User: Which surface of the target, a PIN domain-containing protein from Cyanophyceae, does this minibinder cover?

Target: MADKIFIDTAAWIALLNSRDALHDKARLIMDNLMKQKHPLITTEFVLMEVADAISSPTVRSKTIDFIDNLLSLPILLIIPASQDLWKAGWQFYKQRPDKEWGLTESVL

Starting binder: MIDISNATFLFWPIEDEDEDGRYEEVRFYFELDGRTYALTAYQPADEFNSRAAFEALKARHDETDDEVELLT

Co-folded model of the target and the binder:
Amino acid sequence: MADKIFIDTAAWIALLNSRDALHDKARLIMDNLMKQKHPLITTEFVLMEVADAISSPTVRSKTIDFIDNLLSLPILLIIPASQDLWKAGWQFYKQRPDKEWGLTESVL
Amino acid sequence: MIDISNATFLFWPIEDEDEDGRYEEVRFYFELDGRTYALTAYQPADEFNSRAAFEALKARHDETDDEVELLT
Repeated sequence: MADKIFIDTAAWIALLNSRDALHDKARLIMDNLMKQKHPLITTEFVLMEVADAISSPTVRSKTIDFIDNLLSLPILLIIPASQDLWKAGWQFYKQRPDKEWGLTESVL
Repeated sequence: MIDISNATFLFWPIEDEDEDGRYEEVRFYFELDGRTYALTAYQPADEFNSRAAFEALKARHDETDDEVELLT
């Protein structure tokens, strides 16, 4: 019945950054997903991008703590980085050259 | 005291410099008896460890019950 909801880099950043224009919306959506225990999915590639985007020394420990907490989130499936995943992602990217992966692409 | 064995993860707003680095809003999610709860707290922003912050919130919970939201 419930499909997994993919959370991309922009969605994670919206949750982490209270000054992001979509922060409040992202938090509301996350509250509903947690309430419903809705299955979530992301990838190690996405999480590496999050860490890279927020790599300032003053926030690094908070970013590390956040990602470590994601590893313990029961409703979140984190797909390991692999050559197979890279190949699948690349094929997917080629099929959507004219579509923007927006901040809310993950059905937030 | 609330059993938080299913406490899961912390959303931590990334503060650039607003609020003069005094406090950051933290939101915890946890499960108790099949129900999902959220806790919103404000933590000093100087050094953060979400596990320590959650333990401190658990110790204070009896004093400030209005911080726990049942998401149902």

Expert: It covers a mostly helical face, where target L15, L16, M30, M34, F66 and L73 form a hydrophobic patch bordered by charged residues. The binder's first two strands supply most contacts. Every structure and binding outcome here is a computational prediction, not a measurement.

User: The first round is E15D, in strand 1. What happens?

Expert: Binder E15 only grazes target S18 and V59. Predicted binding is essentially unchanged. Aspartate hydrogen-bonds to target S18, but binder I14 loses a backbone hydrogen bond, perhaps offsetting that. The starting sequence remains the working design.

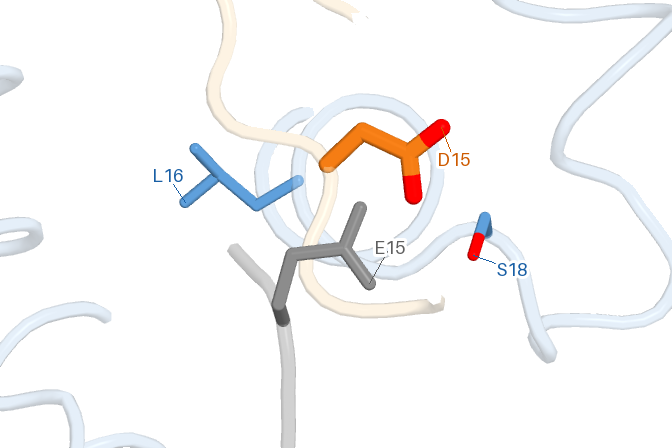
E15D near target L16 and S18, with the old side chain gray, the new orange and target residues blue. Each close-up shows one of several predicted models, with close polar atoms joined by dashes; the description keeps to bonds found in a majority of the models.

User: And P13I, in the same strand?

Expert: The proline hardly reaches target L16 and S18. Predicted binding is much stronger, and this becomes the working design. The pose shifts: isoleucine rests against target L15 and R27, while binder F11 gains target M34, L70 and L73. Isoleucine suits a strand better than proline and probably helps seat it on the patch.

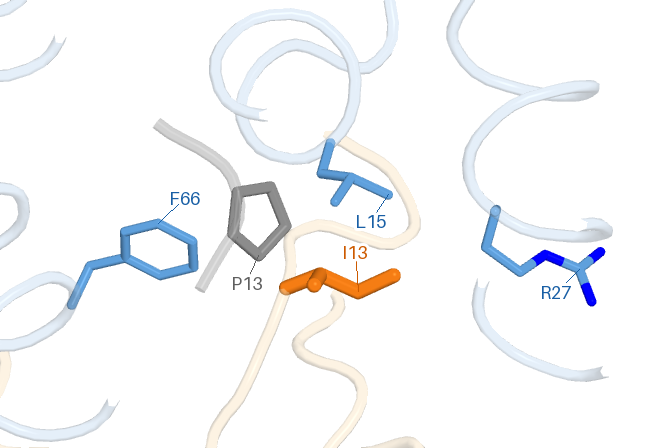
P13I with target L15, R27 and F66, the old binder overlaid on the new pose.

User: What about the loop mutation F48H?

Expert: Binder F48 lies against target K62. Computed binding holds steady, so F48 stays. Histidine touches target S61 and K62, suggesting either ring serves here.

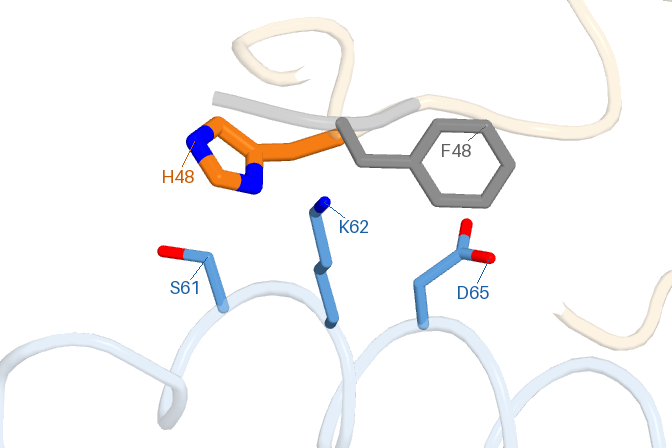
F48H beside target S61, K62 and D65.

User: What does A45E do?

Expert: This loop alanine brushes target K62. Predicted affinity hardly moves, and the mutation is dropped. Despite its complementary charge, glutamate also only brushes that lysine.

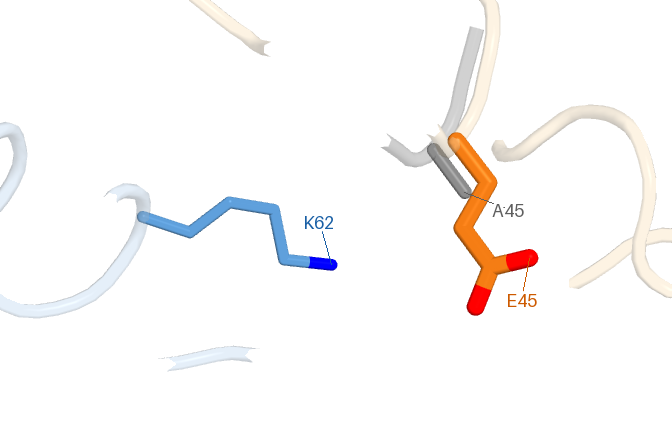
A45E near target K62.

User: And E17D/A45V/E47G, all in loops?

Expert: Binder E17 hydrogen-bonds to target S18 and forms a salt bridge with target R19; binder A45 and E47 skim target K62 and S61. Computed binding goes up, and all three join the working design. Aspartate keeps both partners, while valine and glycine make no lasting contact. The contacts don't explain the gain, and no single mutation can be credited.

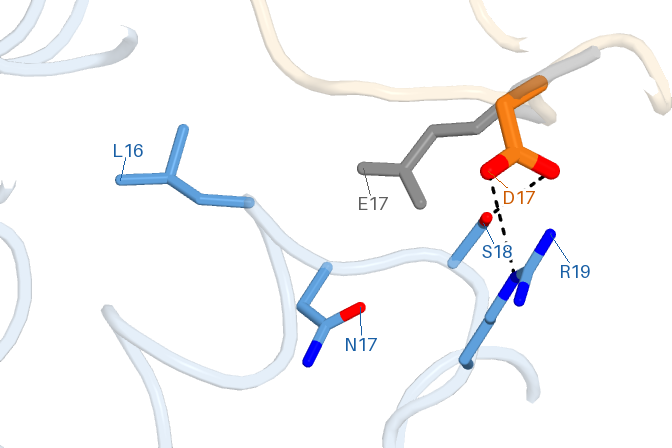
E17D with target L16, N17, S18 and R19.

User: How does I14V fare?

Expert: Binder I14 touches target L16 and H23, and its backbone hydrogen-bonds to target L15 and H23. Predicted binding is similar, so I14 stays. Valine preserves both bonds, which may matter more than side-chain length.

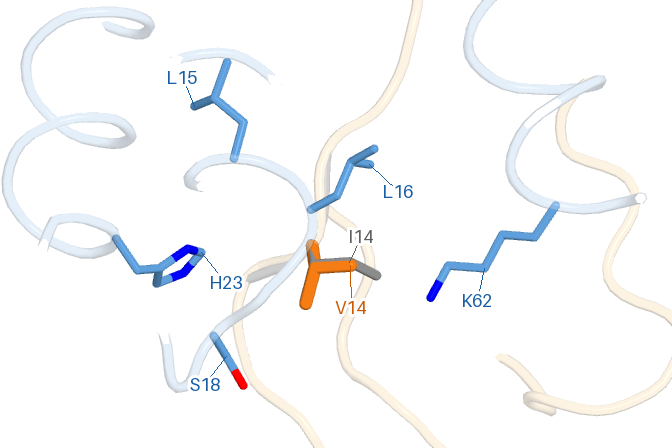
I14V among target L15, L16, S18, H23 and K62.

User: What about F11Y/D16L/F48L?

Expert: Binder F11 nestles among target M30, M34, L70 and L73, while binder D16 grazes target S18 and binder F48 meets target K62. Predicted affinity decreases, and the set is discarded. Tyrosine trades target M30 and L70 for N69, and neither leucine makes steady contact. Its hydroxyl may suit the greasy patch poorly, though this round doesn't isolate that.

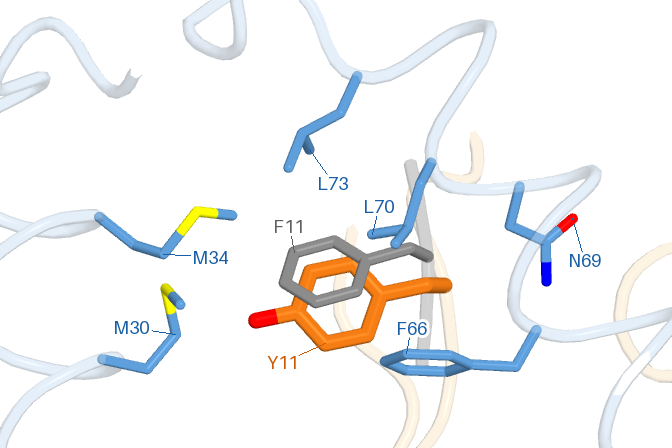
F11Y among target M30, M34, F66, N69, L70 and L73.

User: And F11W/E15Q/Y29K?

Expert: Binder F11 occupies that patch, and binder E15 now pairs with target R27. In strand 2, binder Y29 covers target M30 and M34 and hydrogen-bonds to target D31. Computed binding goes down sharply, so the working design stands. No reliable pose emerges, leaving the new contacts unknown. Extra bulk, a lost charge pair and lost aromatic packing could each contribute.

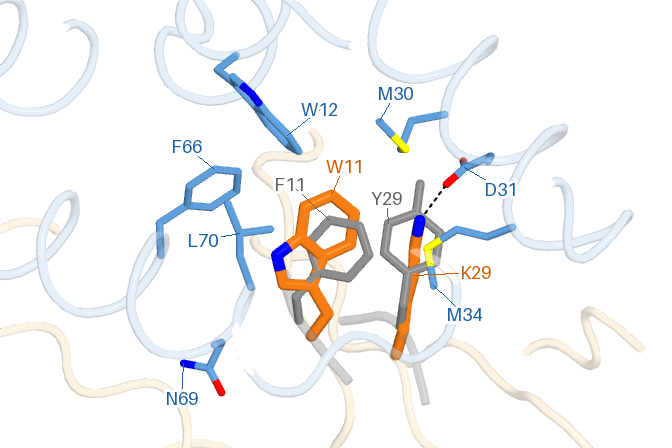
F11W and Y29K with target residues including M30, D31, M34 and F66.

User: What comes of F11Y/E15D/S50K?

Expert: Binder F11 and E15 sit as before, and binder S50, in helix 1, hydrogen-bonds to target D65 and N69. Predicted binding is far weaker, and none is kept. Tyrosine retains only target M30 and M34, aspartate keeps the salt bridge but loses a backbone bond to target H23, and lysine loses serine's side-chain hydrogen bonds. These losses plausibly add up.

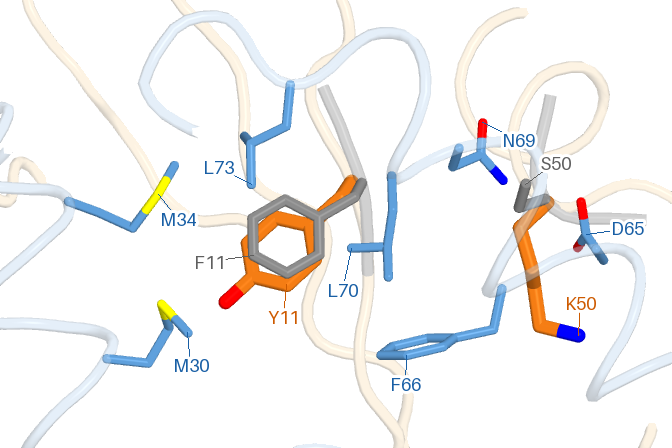
F11Y and S50K with target residues including M30, M34, D65 and N69.

User: What about E15L alone?

Expert: The glutamate has its salt bridge to target R27 and backbone bond to target H23. Predicted affinity decreases, so E15 stays. Leucine still touches both but cannot pair charges, the likely cause. Neighbouring binder I14 also loses its backbone bond to target L15.

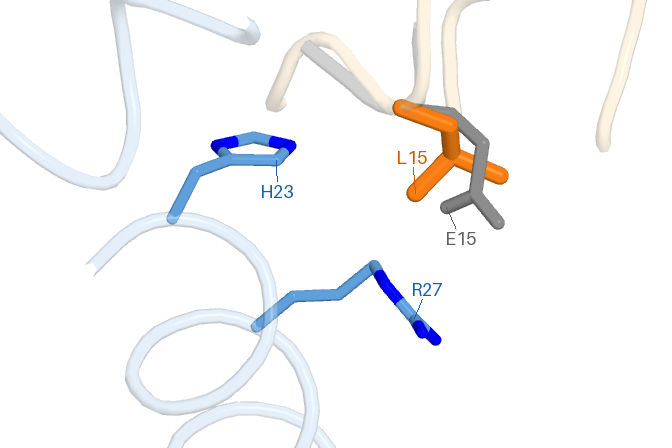
E15L beside target H23 and R27.

User: And F11M?

Expert: The ring contacts target M30, M34, L70 and L73. Computed binding stays level, and the working design keeps F11. Methionine reaches the same residues plus target F66, suggesting that hydrophobic fit matters more than aromaticity.

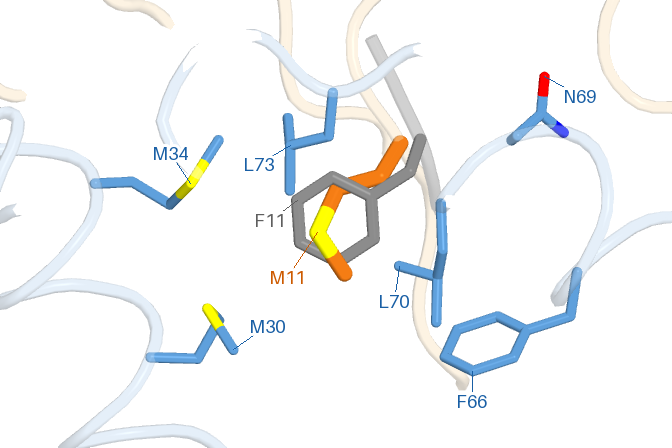
F11M among target M30, M34, F66, N69, L70 and L73.

User: How about T36E, in strand 3?

Expert: The threonine leans on target M34. Predicted binding is about the same, so T36 remains. Glutamate also reaches target K37, but forms no salt bridge.

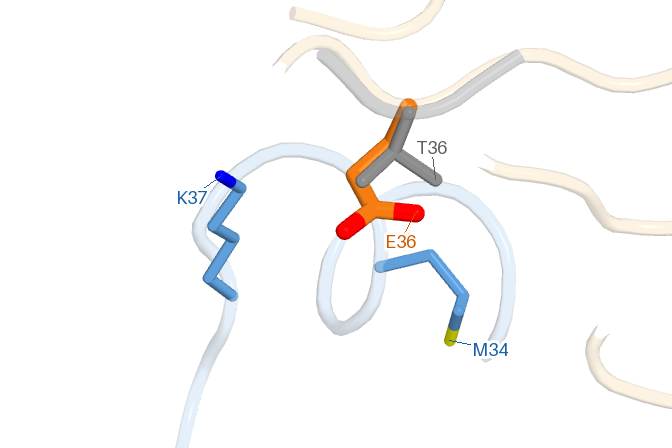
T36E beside target M34 and K37.

User: What does L10R do?

Expert: This strand 1 leucine touches target L73. Predicted affinity shows no real change, and L10 stays. Arginine adds target P74, apparently a tolerated contact of little value.

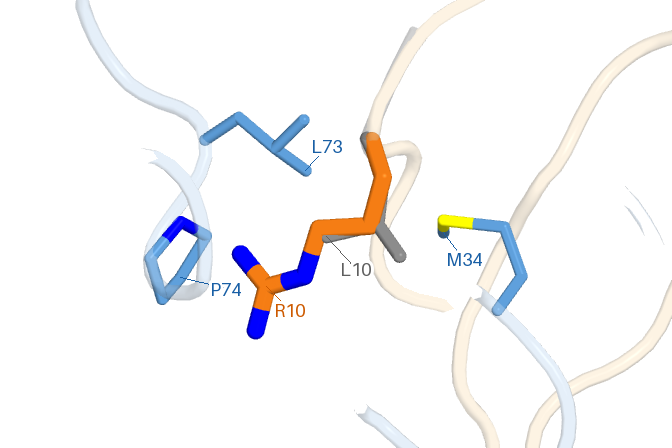
L10R near target M34, L73 and P74.

User: And T72S, at the binder's C terminus?

Expert: The threonine rests against target K35 and K37. Predicted affinity increases, and S72 enters the working design. Serine touches only target K35, while binder R27 and Y29 regain packing against target R27 and D31, respectively. A smaller end residue may let strand 2 settle, but similar contacts appear in rounds without a gain.

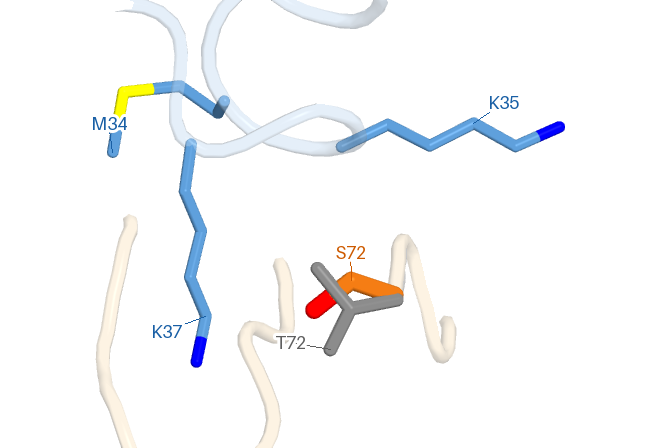
T72S near target M34, K35 and K37.

User: What happens with W12N?

Expert: In strand 1, binder W12 spans target L16, K62 and F66 and hydrogen-bonds to target D65. Computed binding goes down, so W12 stays. Asparagine only skims target D65, F66 and N69, and binder F11 and I14 lose contacts too. The large indole probably braces the strand.

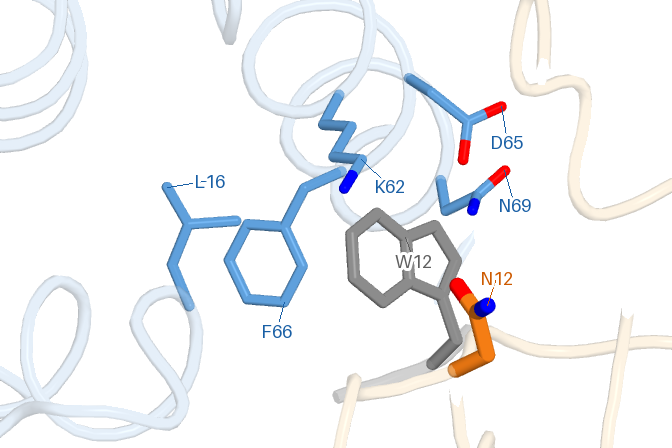
W12N among target L16, K62, D65, F66 and N69.

User: And E15D/D17E/S72T?

Expert: Binder E15 engages target H23 and R27, binder D17 holds target S18 and R19, and binder S72 touches target K35. Predicted binding is weaker, and the set is dropped. The new residues keep those partners, except that binder E17 lacks the salt bridge to target R19. That loss and the reversal of T72S may both contribute.

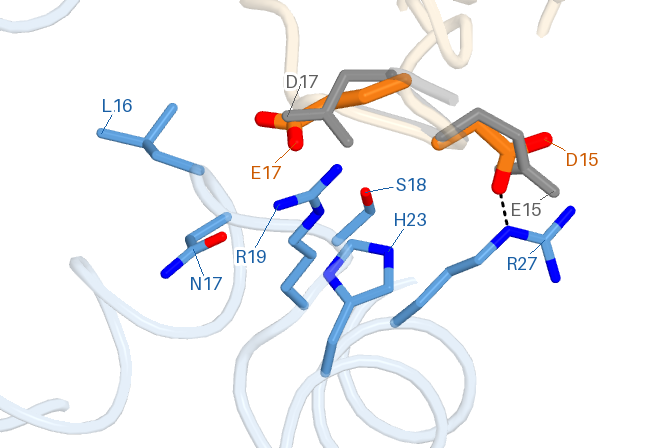
D17E and E15D with target residues including S18, R19, H23 and R27.

User: Which design comes out best overall?

Expert: The one carrying P13I/E17D/A45V/E47G/T72S. Its predicted binding is much stronger than the starting binder's, and its interface is modelled with confidence.

Final binder: MIDISNATFLFWIIEDDDEDGRYEEVRFYFELDGRTYALTAYQPVDGFNSRAAFEALKARHDETDDEVELLS

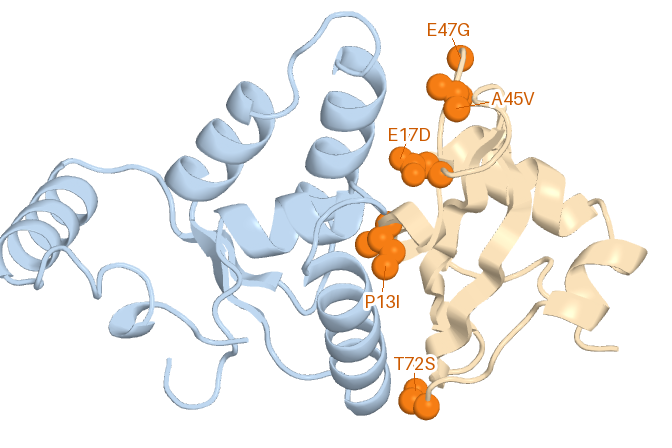
The final complex, with the target pale blue, the binder pale orange and mutated side chains as orange spheres.

User: So what does this target want from a binder?

Expert: The predictions favor a hydrophobic strand across the target's patch: phenylalanine or methionine at binder position 11, tryptophan at 12, isoleucine at 13, and isoleucine or valine at 14, with its backbone bonded to target L15.

Around that core, they favor binder E15 and D17 facing target R27 and R19, and serine over threonine at 72. Binder Y29 and S50 supply hydrogen bonds that look worth keeping, though neither is mutated alone. Binder positions 10, 36, 45 and 48 tolerate the single mutations tried.

They disfavor proline at 13, a small polar residue at 12 and leucine in place of the acid at 15. Tyrosine and tryptophan at 11 are suspect too, although that evidence comes only from combined mutations.